The target is a bacterial protein containing an EfeO-type cupredoxin-like domain, and the sequence used here may cover only that domain. The binder, a nanobody, sits on a patch of strands rich in charged side chains and on the loops beside them.

Target sequence: MKFLYAILLLTPLVGYATETEFTLVIKDHKFEPAELVVPAGEKVKLFVVNKDASPEEFESYTLNREKVVAGNSTIKIYIGPLKPGRYPFIGEFNQATAQGVIVAK

Starting nanobody: QVQLQESGGGLVQPGGSLRLSCAASGFTISYYLHYWVRQAPGEGREWVSVIDPVTGIGYYADSVKGRFTIARDNVKNTLYLLMDSLKSDDTAVYYCAANLKYPESDSMRKHWGQGTQVTVSS

In silico complex, binder last:
């Protein structure tokens, strides 16, 4: 009977892919989080989840993106690859409250 | 080529009514959210109304809520704004807008019509 054959660790093969999927939530005419950090130099998939009953428009001049999300709906937006920097965005229909920034780094 | 053409503006007395039309060509409005904005002299553009593409429910800026109704006719590819109880503060150029996908990117851009003048004057 072999006492201890044991190998310490089956090292989990470490996932080394950069996270490239992110979520923005719209609730009470606000984006959460207001600051979203994404990897620079990677194509990013951004889910915009609208939990309000009214529609909203994700709008960013610097990202060259304008996309409407219907009430209680989710849309998918591809952005980048981005150079490092700050990329402001707003909710067109509620500009006073619906603001945020994507930070690529 | 994508075109939006507004019509139905004019001069009206306070308390009057108008129906604006936005005829769309080069795309089908049932796939895109459409909305009305206005621009008064010396001011920026202000959103007025939007129709939800899934539910067909209209939403309105507080300044027009209860007086304006947005509607669409998907067969005629036309967006409408029914304006009742008009006030002098409603005097503006009214534009319809649509978000259109460009073929070479995933981005959508807002496209505007030429505008139709509404003047509310006693």

All structures and binding effects here are computed predictions, with no experimental measurements behind them. Residues are numbered sequentially along each chain, not by an antibody scheme. Each design is built on the best one so far, called the parent, and compared with it.

The predicted affinity of the Y59G design, set against the starting parent, comes out behind. In CDR2, Y59 lies against the target's S54 and P55 and hydrogen-bonds to its A53 backbone. Glycine has no side chain to do either job, and the design finds no reliable placement on the target.

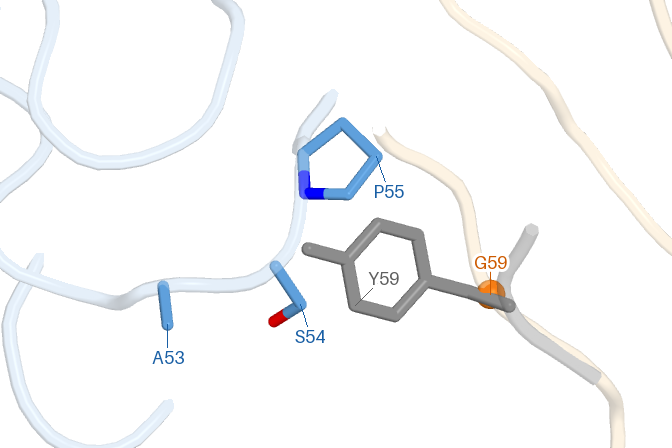
Y59G laid onto the parent's pose, with the old side chain in gray, the new residue in orange and target residues A53, S54 and P55 in blue. Here and below, any dashes link polar atoms that lie close in one sampled model; some don't hold up in repeat predictions, and the text doesn't count them.

The Y59I design, modelled in complex with the target, is seemingly a weaker binder. Its placement is also uncertain, which suggests that a branched hydrophobic side chain cannot stand in for tyrosine's flat ring and hydroxyl on this target loop.

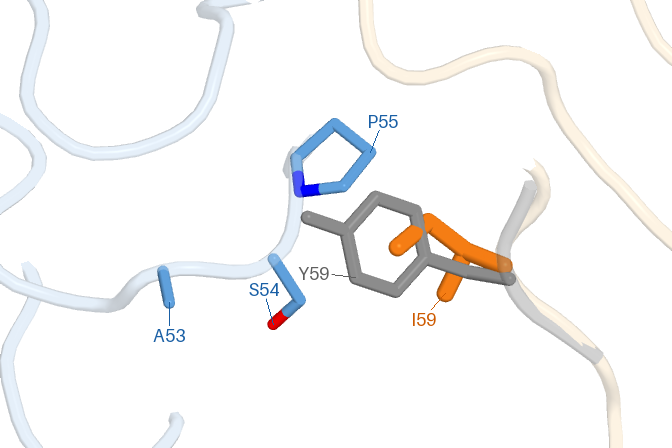
Y59I laid onto the parent's pose, beside target A53, S54 and P55.

For S107Y, the predicted affinity holds steady. This CDR3 serine only grazes the target's N64 and R65, and tyrosine merely brushes N64, so the ring seems to find little to grip. The parent stays.

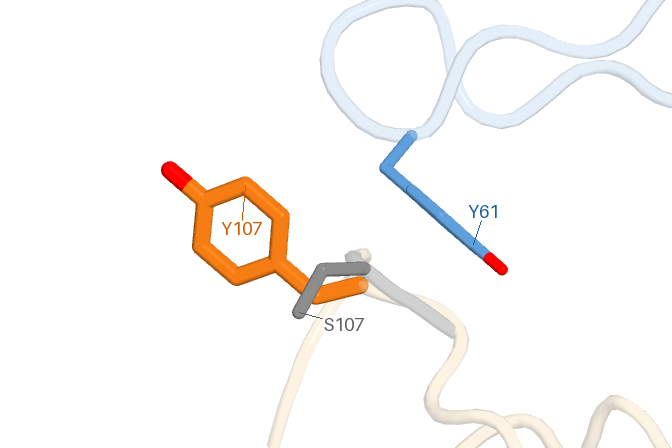
S107Y near target Y61, with the parent laid onto the new pose.

With L33W in place, the parent is predicted to be far outperformed as a binder. Leucine at this CDR1 position reaches only the target's V68, whereas tryptophan spans P55, V68 and A70. Covering that nonpolar patch with a broad double ring probably outweighs losses elsewhere, including the hydrogen bond from binder D52 to the target's G71 backbone. Binder R109 also gains a hydrogen bond to target N64. This design becomes the parent.

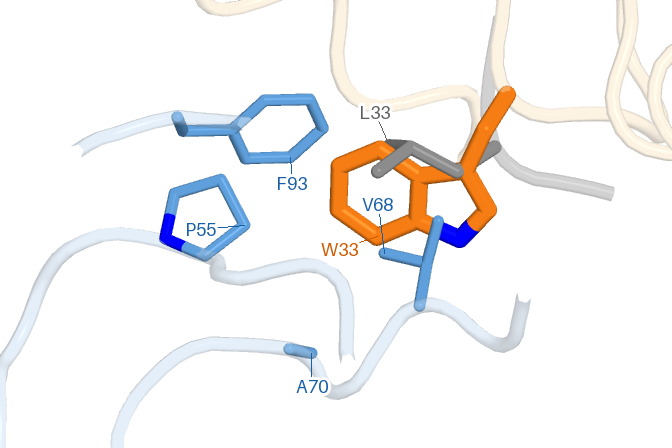
L33W with target P55, V68, A70 and F93.

The computed affinity of W33F/Y59L comes out far behind the parent's. The pair shrinks the ring covering the target's nonpolar patch and removes the tyrosine from its S54 and P55. No dependable arrangement of the complex emerges, and the loss cannot be divided between the replacements.

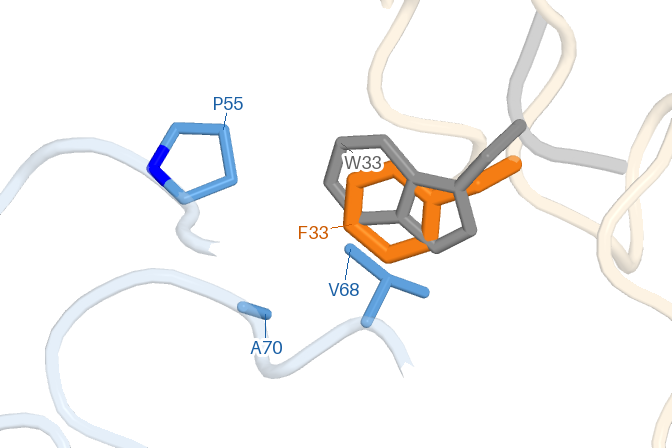
The W33F replacement with target P55, V68 and A70.

Modelled on the target, R109T appears to be a weaker binder. The CDR3 arginine hydrogen-bonds to target N64, while the shorter threonine only skims target E66. Lost reach is a plausible cause, even though binder N99 and K110 pick up contacts.

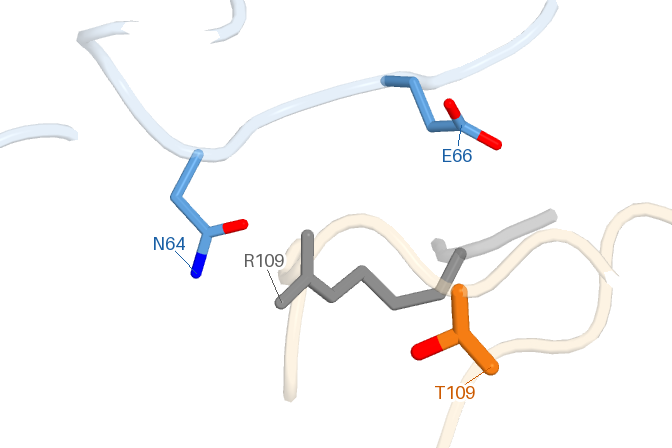
R109T with target N64 and E66.

For Y59L/D106W, the predicted affinity declines sharply. In the parent, Y59 rests on the target's S54 and P55, and D106 in CDR3 meets its Y78. The new design cannot be placed with any certainty. Earlier results make the missing tyrosine a suspect, but D106W may contribute too.

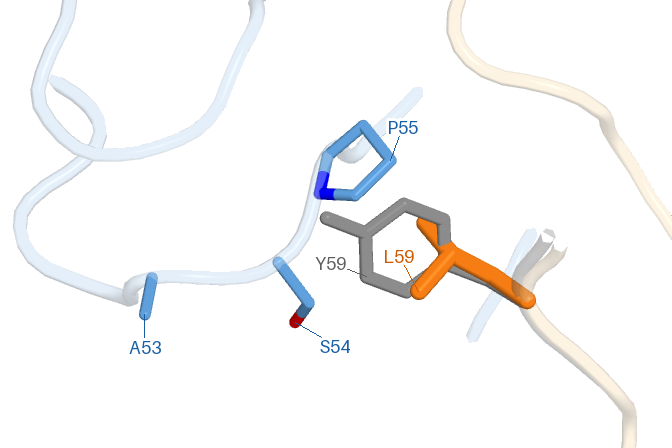
The Y59L replacement laid onto the parent's pose, beside target A53, S54 and P55.

If K110E goes ahead, the parent is expected to remain the better binder. K110, in CDR3, forms salt bridges with the target's E57, E59 and E66. Glutamate keeps the backbone hydrogen bond to E66 but puts a negative charge among those acids, which probably repel it.

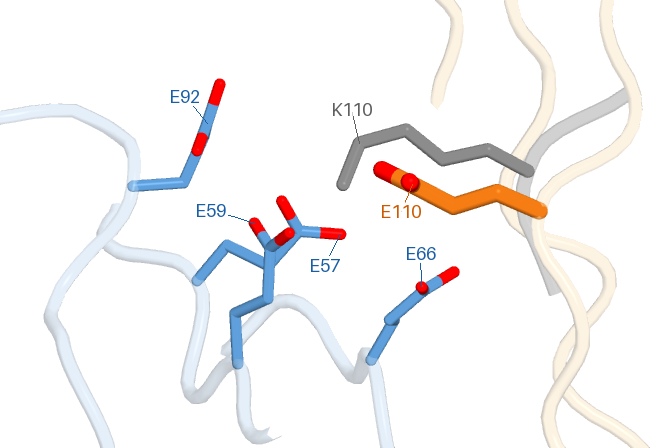
K110E with target E57, E59, E66 and E92.

Set against the parent, Y35L/P103D comes out ahead in predicted affinity. In CDR1, Y35 hydrogen-bonds to target E57 and touches target V68 and F93. Leucine keeps only the F93 contact, and binder N99 now bonds to E57 instead. Position 103, in CDR3, makes no lasting contact as either residue. The visible changes centre on position 35, but neither replacement is tried alone, so neither can take the credit. Both carry forward.

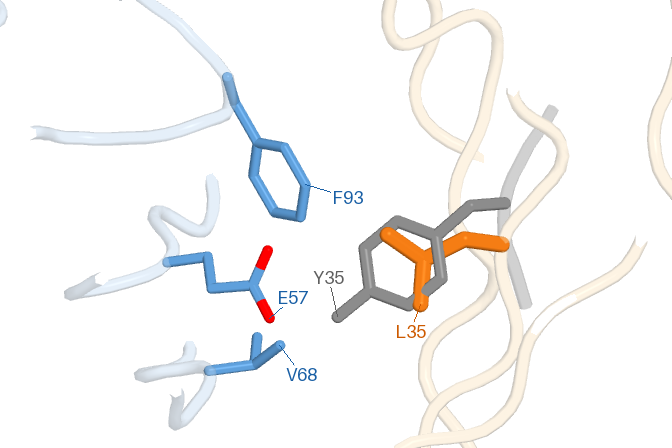
The Y35L replacement with target E57, V68 and F93.

The V50M design, modelled in the complex, looks like a much weaker binder. Valine in CDR2 touches the target's F93, and methionine extends to its P55 and V68 as well. However, the nanobody shifts and its Y59 loses touch with target S54. The longer side chain may crowd a space that valine already fits.

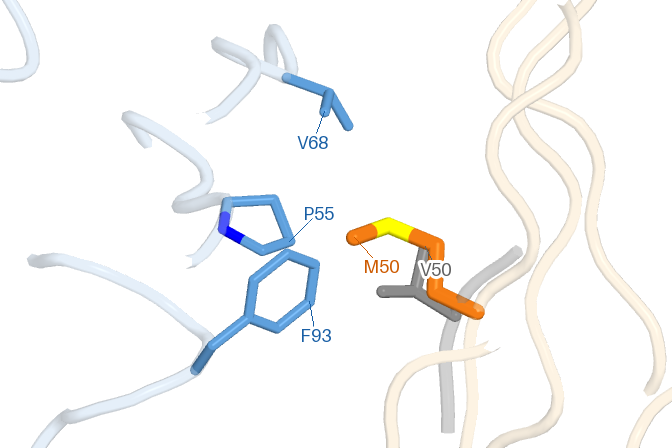
V50M with target P55, V68 and F93.

For S105M, the computed affinity is essentially unchanged. The CDR3 serine hardly reaches target Y78, while methionine lies against target K43 and Y78, and binder N99 gains contacts too. The contacts do not explain why no benefit follows, and the parent stays.

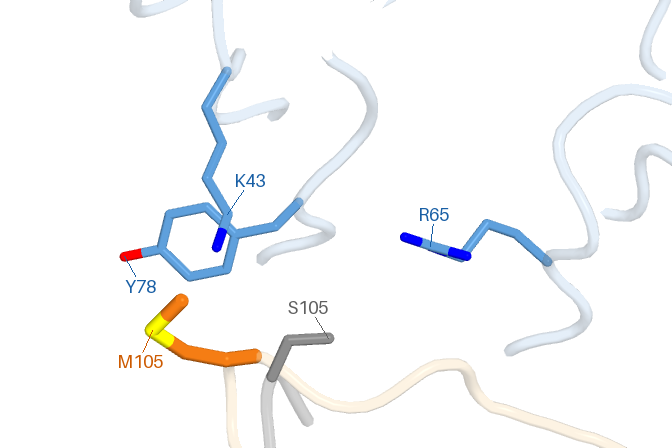
S105M with target K43, R65 and Y78.

Making W33I leaves the parent as the better predicted binder. Isoleucine holds on to the target's V68 but gives up P55 and A70. The nanobody moves, breaking the links from its N99 to target E57 and from its K110 to target E59. Tryptophan may therefore help set the binder's position as well as cover the patch.

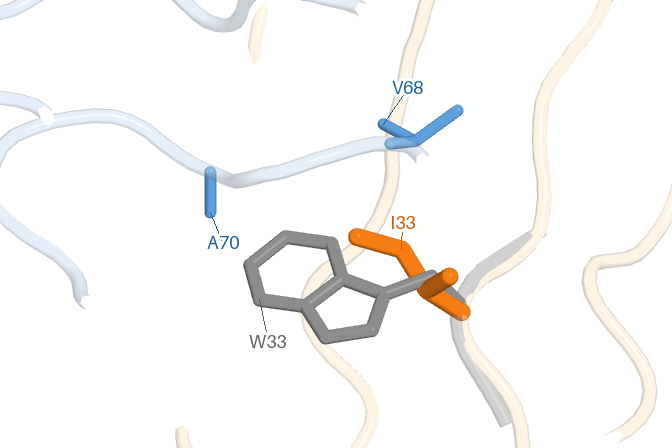
W33I beside target V68 and A70, with the parent laid onto the new pose.

The predicted affinity of W33Y falls far behind the parent's. Tyrosine also reaches only V68 of the target's patch, so an aromatic ring alone seems insufficient without tryptophan's breadth. Why it fares even worse than isoleucine is unclear from the contacts.

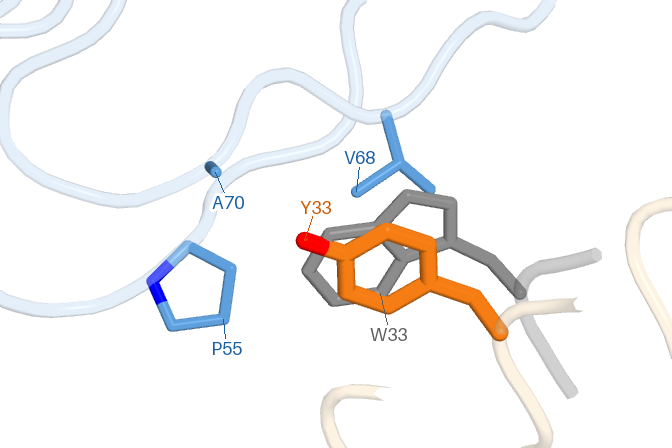
W33Y with target P55, V68 and A70.

In the modelled complex, K110Y is seemingly a far weaker binder. Tyrosine hydrogen-bonds to the target's E57 and leans on its E66, but the salt bridges vanish, as does binder N99's bond to E57. Together with K110E, this suggests that the acidic cluster needs a positive partner.

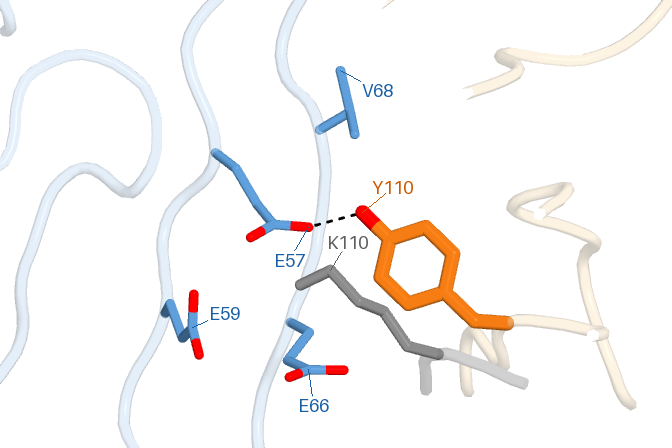
K110Y with target E57, E59, E66 and V68.

For M108S, the expected affinity holds level. The CDR3 methionine rests on target K67, whereas serine only brushes target R65 and E66. A new salt bridge from binder E104 to target K76 may offset the loss. The parent keeps methionine.

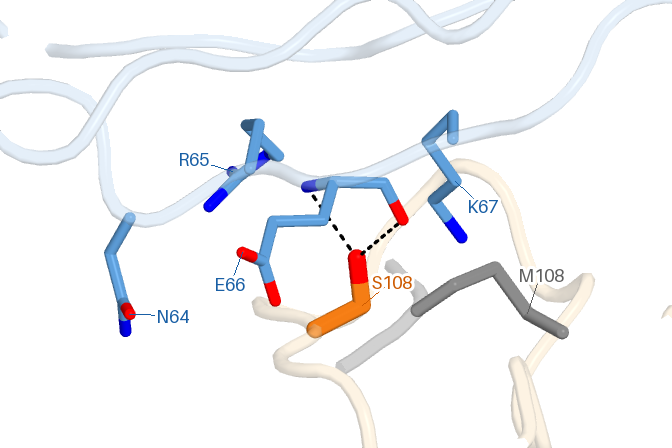
M108S with target N64, R65, E66 and K67.

With S107Y/R109H, the parent is predicted to be matched as a binder. Tyrosine now settles against target R65, while histidine loses arginine's hydrogen bond to target N64. The effects may cancel, or both may be small. Neither replacement is kept.

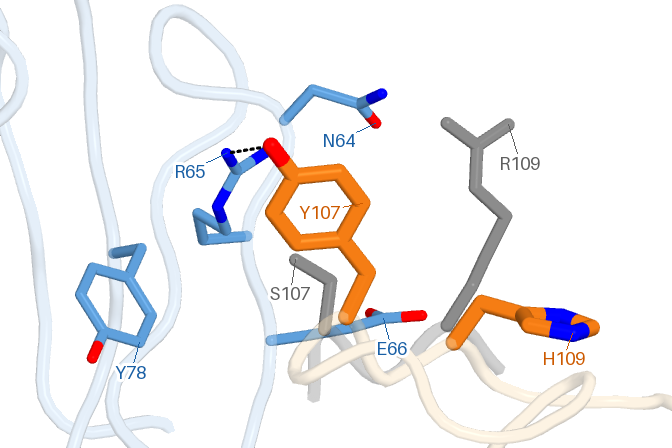
S107Y/R109H with target N64, R65, E66 and Y78.

The predicted affinity of N99Y, set against the parent, comes out ahead. Asparagine at this CDR3 position offers a hydrogen bond to target E57. Tyrosine also makes that bond and lays its ring against the target's E57 and V68, probably filling out the interface without sacrificing the polar link. The replacement is kept.

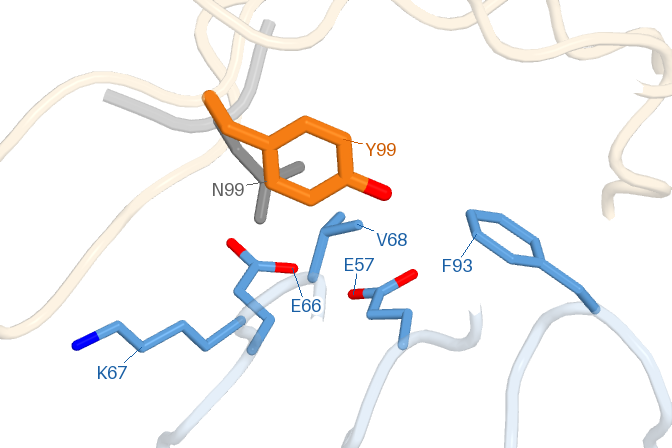
N99Y with target E57, E66, K67, V68 and F93.

The best design overall is L33W/Y35L/N99Y/P103D. It has a confidently modelled interface and is predicted to bind far better than the start.

Final nanobody: QVQLQESGGGLVQPGGSLRLSCAASGFTISYYWHLWVRQAPGEGREWVSVIDPVTGIGYYADSVKGRFTIARDNVKNTLYLLMDSLKSDDTAVYYCAAYLKYDESDSMRKHWGQGTQVTVSS

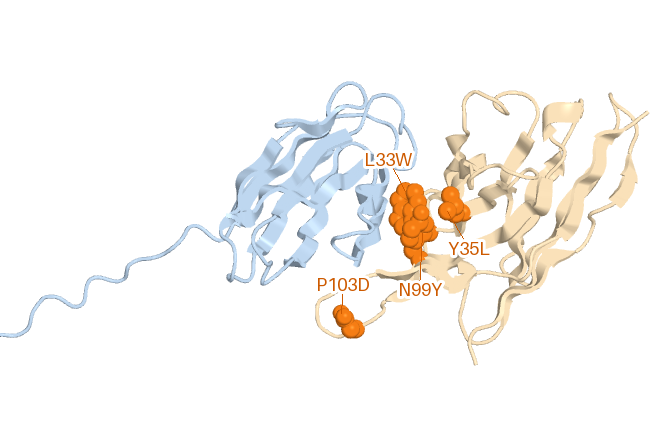
The final complex, with the target in pale blue, the binder in pale orange and side chains that differ from the start as orange spheres.

Against this target, the predictions favor a binder that covers the nonpolar patch and answers the acidic cluster beside it. That means tryptophan at binder position 33, spanning target P55, V68 and A70, and a positive lysine at 110, facing target E57, E59 and E66. They also favor tyrosine at 59 against the target's S54 and P55, and tyrosine at 99 joining its E57 and V68.

In support, binder W47 and a compact V50 meet target F93, and leucine at 35 is favored at least when paired with D103. Arginine at 109 reaches target N64 and E66, though histidine is tolerated alongside Y107. Binder positions 105, 107 and 108 accept the replacements tried with no predicted gain. The predictions argue against smaller side chains at 33, glycine or an aliphatic residue at 59, methionine's extra length at 50, threonine at 109, and removing or reversing the charge at 110.